# Mutating a minibinder against a dinitrogenase cofactor biosynthesis domain

The surface this binder covers belongs to a dinitrogenase iron-molybdenum cofactor biosynthesis domain-containing protein. It includes a helix bearing both hydrophobic and basic side chains, an acidic stretch running from a strand into a loop, and another helical patch of methionine and lysine.

Target sequence: MKIAVASSDQINTDHFGRARGFAIYQWNGDEVEFIEYMENNINPEEKHQWQEGLNILGDCEVIIASQAGMKAKYGIKKANLKLVEDEGTIEEVLERFIKHEKFMSKL

Starting minibinder, 79 residues: MNILEFLKIIFKILMYISHKLLDLATNPDNKFSDEEYEYLREEYKEIQKFRKDNSDLIMFLVEEEEREEKEKKKKKKKQ

Binder helix 1 meets target D86 and E87 and the target helix around H100 and F103. Binder helix 2 meets that same helix and continues past target E85 to M70 and K73. All structures and binding outcomes here are computed, not measured.

Each candidate mutates the template, meaning the best binder design so far.

## Candidate 1: M15L, Y37E, E63F

Problem: M15 rests against target D86 and E87, Y37 grazes target F103, and E63 lies on target M70 and hydrogen-bonds to its backbone. Is the M15L, Y37E, E63F candidate expected to out-bind the template?

Solution: No, it is predicted to fall far short. No reliable binding pose emerges, and the effects of the mutations cannot be separated here.

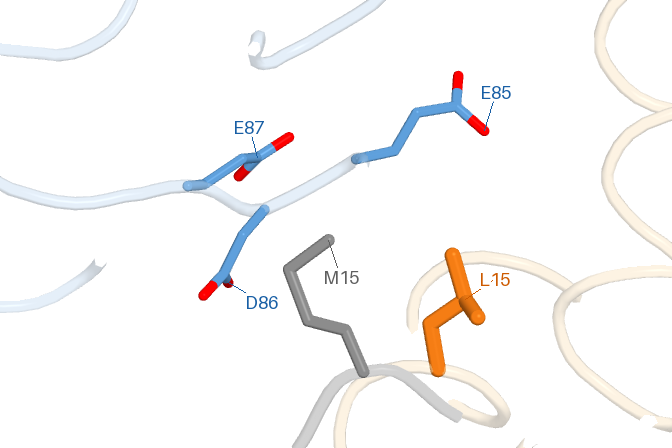
M15L overlaid on the template's pose near target E85, D86 and E87, with the old side chain gray, the new one orange and target residues blue. The close-ups each come from a single predicted structure, whose polar contacts are dashed; the text counts only contacts that most of the models share.

## Candidate 2: L22A, L40M, D56A

Problem: L22 nestles among target R96, K99, H100 and F103, and L40 brushes F103. D56 touches target M70 and forms a salt bridge with target K73. What verdict describes the predicted effect of L22A, L40M and D56A?

Solution: Decline, and a large one. The binder cannot be placed with confidence. Alanine would give up both the leucine's packing and the aspartate's charge, and either loss could matter.

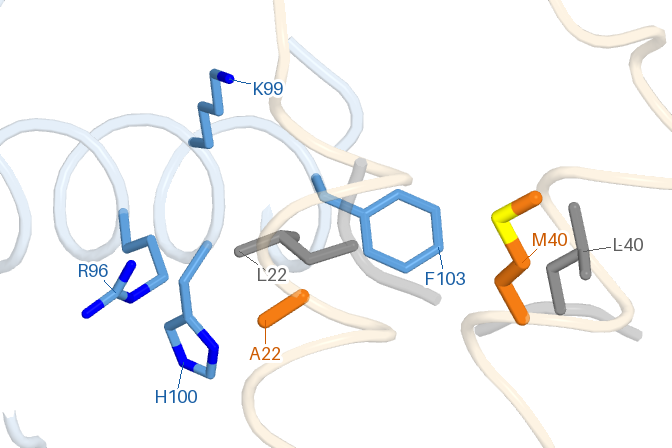
L22A and L40M overlaid on the template's pose, with target R96, K99, H100 and F103.

## Candidate 3: A25E, L40F, E66R

Problem: A25 sits against target F103, L40 only skims it, and E66 has no stable target contact. Are A25E, L40F and E66R predicted to make a better binder?

Solution: No, predicted much worse, with no dependable pose. A charge or a bulky ring beside target F103 may be hard to accommodate.

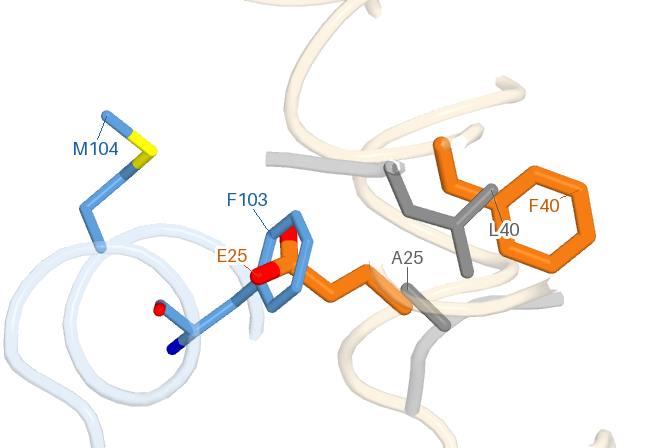
A25E and L40F overlaid on the template's pose, with target F103 and M104.

## Candidate 4: L40I

Problem: L40, in binder helix 2, makes only glancing contact with target F103. What is the predicted binding outcome of L40I?

Solution: A large reduction, with the pose left uncertain. So slight a contact does not explain the result.

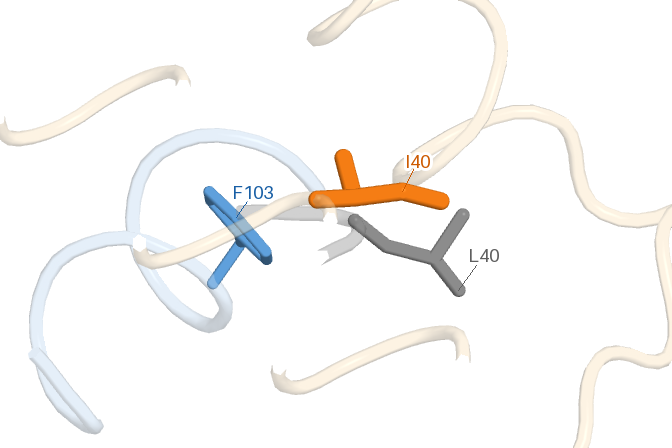
L40I beside target F103.

## Candidate 5: A25G, E38D, M59S

Problem: A25 touches target F103, E38 forms a salt bridge with target K106, and M59 lies against target A68 and M70. Can A25G, E38D and M59S beat the template's predicted binding?

Solution: No, the candidate falls far short and finds no convincing pose. Glycine may loosen helix 1, and the shorter side chains may miss their partners, but no cause is isolated.

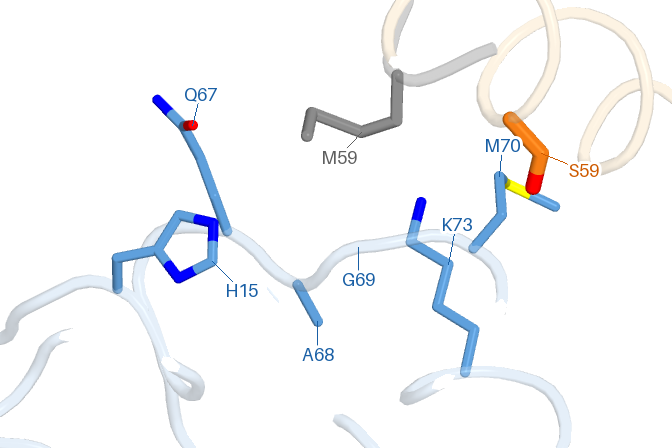
M59S overlaid on the template's pose, with target residues including A68, G69, M70 and K73.

## Candidate 6: M15L

Problem: M15, in binder helix 1, leans on target D86 and E87. What does M15L alone do to predicted binding?

Solution: Decline, a steep one, with no trustworthy pose. In this template, branched leucine may fit less easily than flexible methionine. This mutation could be enough to account for candidate 1.

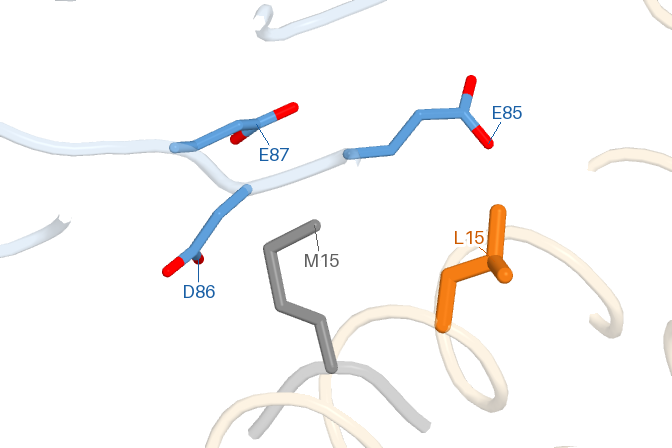
M15L overlaid on the template's pose, with target E85, D86 and E87.

## Candidate 7: Y44K

Problem: Y44, in helix 2, hydrogen-bonds to target H100 and presses against target H100, F103 and M104. Is the Y44K candidate predicted to be the better binder?

Solution: No, predicted far worse, and its placement is unresolved. Lysine probably cannot replace the ring's broad packing surface, and it brings a charge to a largely hydrophobic patch.

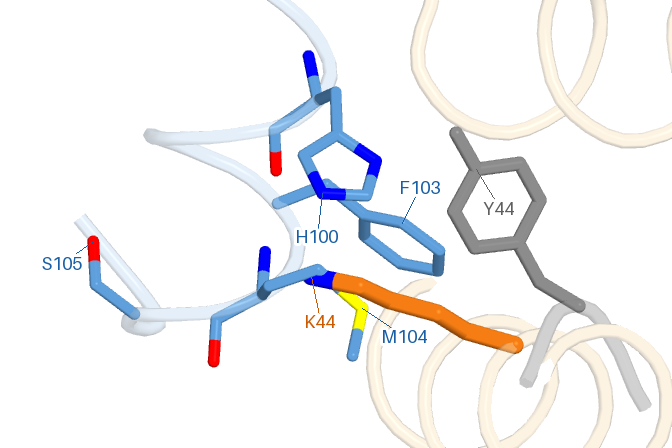
Y44K overlaid on the template's pose, with target H100, F103, M104 and S105.

## Candidate 8: E63F

Problem: E63, in helix 2, touches target M70 and hydrogen-bonds to its backbone. What is the computed binding outcome of E63F alone?

Solution: An improvement. The hydrogen bond is gone, but F63 lies against target M70 and K71, and binder F60 now reaches M70 too. Covering the methionine with aromatic rings probably outweighs the lost polar contact. The accompanying mutations masked this gain in candidate 1. E63F enters the template.

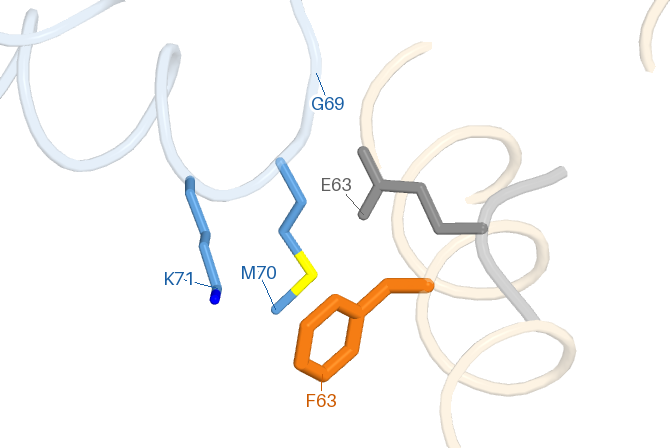
E63F with target G69, M70 and K71.

## Candidate 9: K12R, Y37E, M59S

Problem: K12 forms a salt bridge with target E87, Y37 grazes target F103, and M59 now spans target A68, G69, M70 and K73. Is the K12R, Y37E, M59S candidate expected to out-bind the template?

Solution: No, it is predicted to fall far short, without a reliable pose. Y37E also appears in candidate 1, but neither candidate isolates its effect.

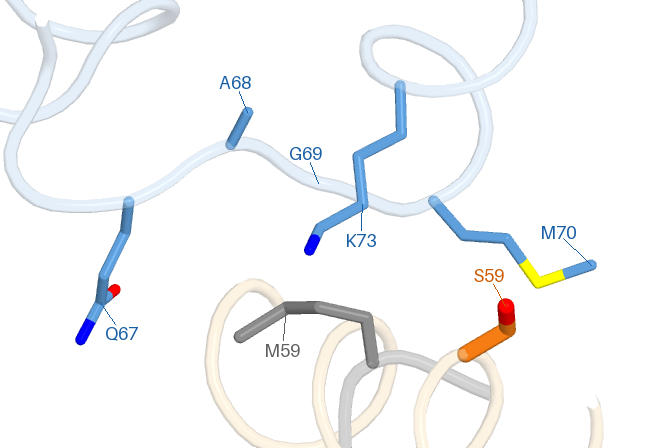
M59S overlaid on the template's pose, with target Q67, A68, G69, M70 and K73.

## Candidate 10: M15R, L22Y, E38L

Problem: M15 contacts target D86 and E87, L22 sits among target R96, K99, H100 and F103, and E38 now lacks a steady partner. Which word sums up the predicted effect of M15R, L22Y and E38L?

Solution: Decline, by a wide margin. No pose is dependable. Tyrosine may crowd the leucine's site, though the other mutations could contribute.

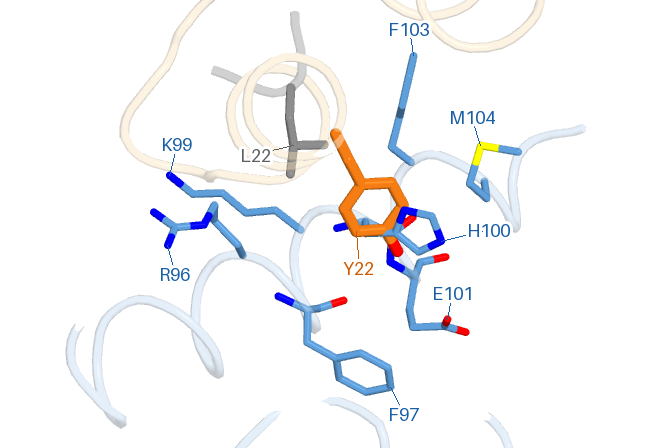
L22Y overlaid on the template's pose, with target residues including R96, K99, H100 and F103.

## Candidate 11: L22Q

Problem: L22, in helix 1, fits against target R96, K99, H100 and F103. Is L22Q predicted to give the better binder?

Solution: No, predicted much worse, with no clear placement. Glutamine is similar in size but polar. This suggests that the target's rings and the hydrocarbon stems of its arginine and lysine favor a nonpolar partner.

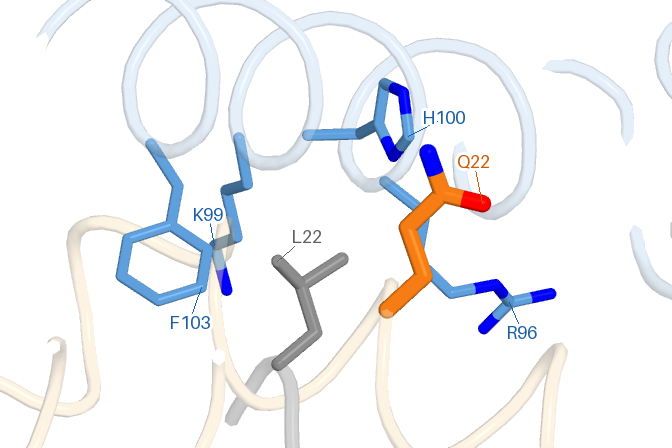
L22Q overlaid on the template's pose, with target R96, K99, H100 and F103.

## Candidate 12: L22F, R41Y, F63Y

Problem: L22 occupies its site beside target H100. R41 hydrogen-bonds to the backbone of target F103 and lies along target F103, M104 and K106, while F63 covers target M70 and K71. What is the predicted outcome of L22F, R41Y and F63Y?

Solution: A large reduction, and an uncertain pose. Crowding at binder position 22 or loss of the arginine's hydrogen bond is plausible. F63Y cannot be judged separately.

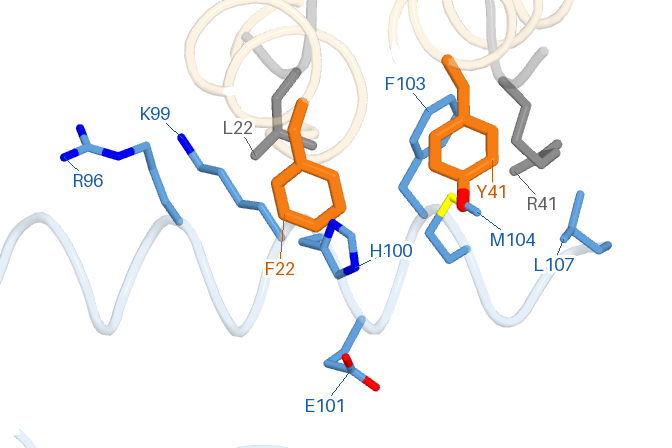
R41Y and L22F overlaid on the template's pose, with target residues including K99, H100, F103 and M104.

## Candidate 13: N2T, L40I, M59S

Problem: N2, in a binder loop, has no lasting target contact. L40 brushes target F103, and M59 rests on target A68, G69, M70 and K73. Can N2T, L40I and M59S beat the template's predicted binding?

Solution: Yes, they can. T2 still has no steady partner, and I40 still just brushes F103. S59 keeps contact with target M70 and K73 and hydrogen-bonds to K73 and the A68 backbone. Binder S55 gains a backbone hydrogen bond with target K73.

These polar contacts may explain the gain, but credit belongs to the set. L40I alone harms the starting design, and M59S appears in poorly performing combinations, so context seems to matter. All three mutations join the template.

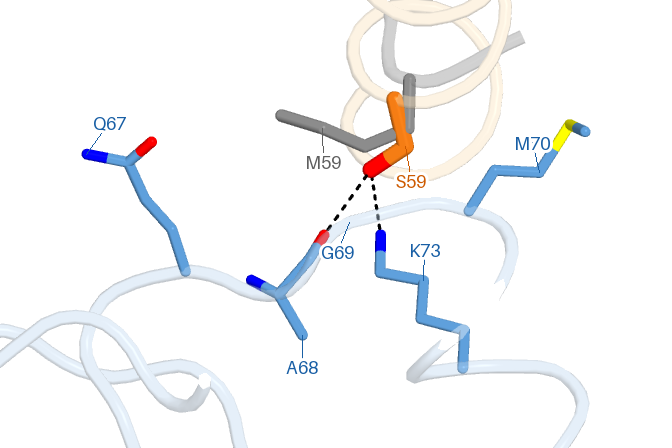
M59S with target Q67, A68, G69, M70 and K73.

## Candidate 14: M15L, Q48L, K77N

Problem: M15 lies against target D86 and E87. In helix 2, Q48 skims target H100 and K77 has no regular target contact. What is the predicted consequence of M15L, Q48L and K77N?

Solution: Improvement. L15 touches target E87, L48 only skims H100, and N77 stays unengaged. Binder D56 now lies near the like-charged target E85. These contacts do not explain the gain, or why M15L is tolerated here after faring badly alone in the starting design. All three mutations are carried forward.

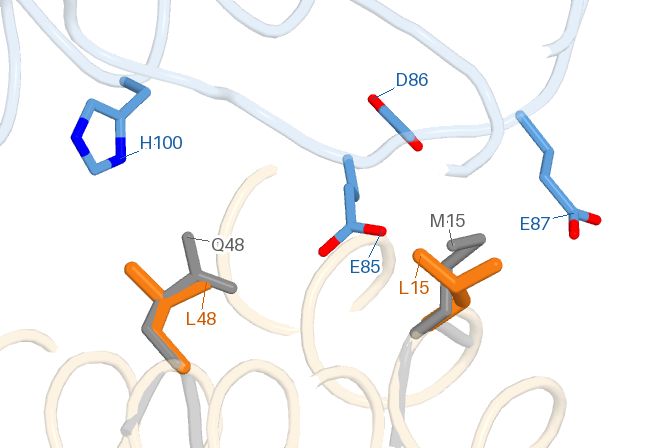
M15L and Q48L with target E85, D86, E87 and H100.

## Candidate 15: L22F, R41K, E66Q

Problem: L22 contacts target R96, K99, H100 and F103. R41 lies on target F103 and M104, hydrogen-bonding to the F103 backbone, and E66 grazes target H48. Is the L22F, R41K, E66Q candidate predicted to bind better?

Solution: No, predicted far worse. F22 loses target R96. K41 touches target F103 and L107 but lacks the hydrogen bond and the M104 contact, and Q66 has no steady partner. Binder T26 shifts from target K99 to F103, while binder Y44 loses F103. Together the mutations seem to disturb the fit around that ring.

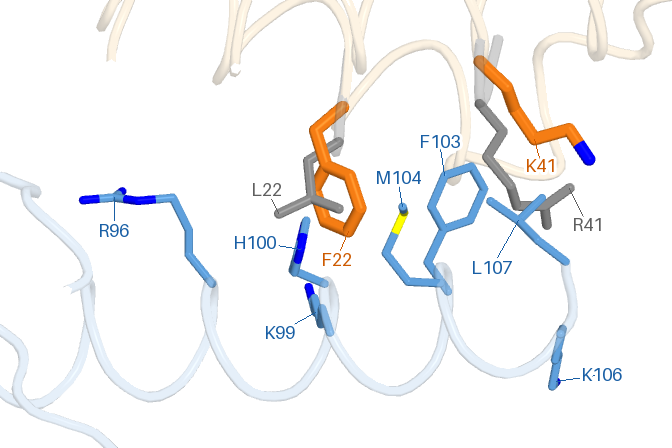
L22F and R41K with target residues including R96, F103, M104 and L107.

## Candidate 16: K12R

Problem: K12, in helix 1, rests against target E87 and forms a salt bridge with it. What is the expected binding outcome of K12R?

Solution: No meaningful shift. R12 keeps the salt bridge, suggesting that either positive side chain serves. The template retains K12.

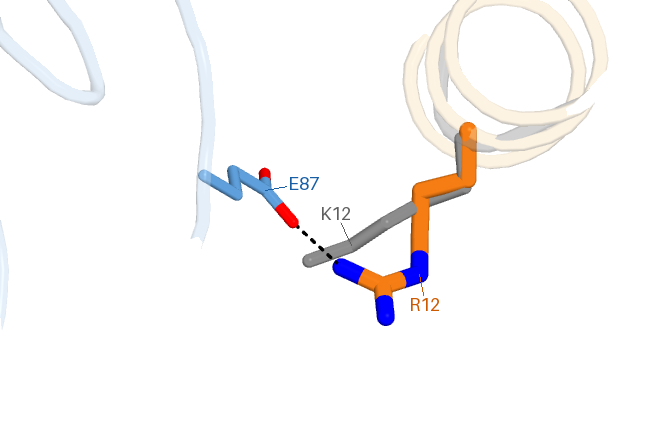
K12R with target E87.

## Candidate 17: E46D

Problem: E46, in helix 2, makes no consistent target contact. Is the E46D candidate expected to out-bind the template?

Solution: No, it is predicted to fall far short, with no credible pose. Contacts offer no explanation, although aspartate's lower helix propensity might unsettle the binder.

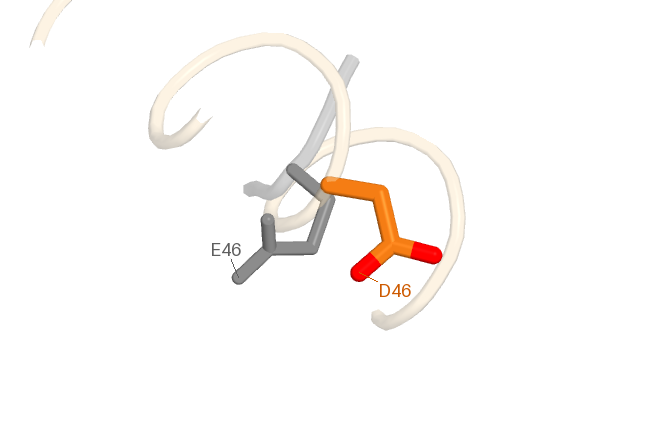
E46D overlaid on the template's pose, with no target residue close enough to draw.

## The final design

Candidate 14 is the best overall and is predicted to bind far better than the start. It carries N2T, M15L, L40I, Q48L, M59S, E63F and K77N.

Final sequence: MTILEFLKIIFKILLYISHKLLDLATNPDNKFSDEEYEYIREEYKEILKFRKDNSDLISFLVFEEEREEKEKKKKKNKQ

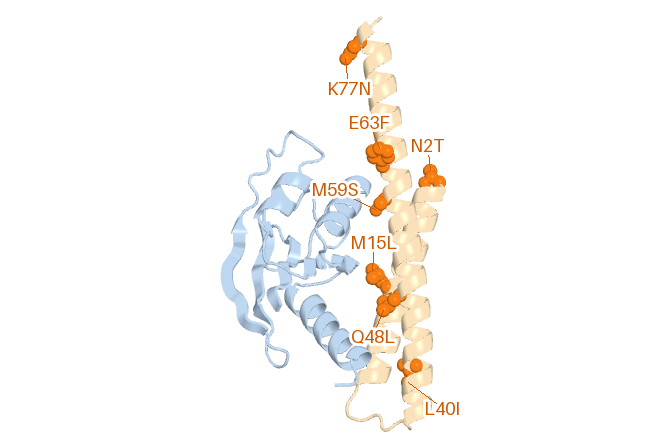
The whole final complex, with the target pale blue, the binder pale orange and side chains that differ from the start as orange spheres.

## What this target wants from a binder

Against the target helix from R96 to M104, the predictions favor leucine at binder position 22 and tyrosine at 44, both supported by single mutations. Small A25 and backbone-bonding R41 complete the fit around target F103, though they are tested only in combinations.

Over target M70 and K71, the predictions favor phenylalanine at binder position 63, with F60 alongside. Binder S55, D56 and S59 supply polar partners for target K73. Along the acidic stretch, lysine or arginine at binder position 12 pairs with target E87, while binder H19 and R51 hydrogen-bond to target D86 and the E85 backbone, respectively.

The predictions disfavor polar glutamine at binder position 22, lysine at 44 and aspartate at 46. Every combination with a smaller or aromatic residue at 22 also fares badly. Even conservative mutations such as M15L and L40I need checking in the sequence that will carry them.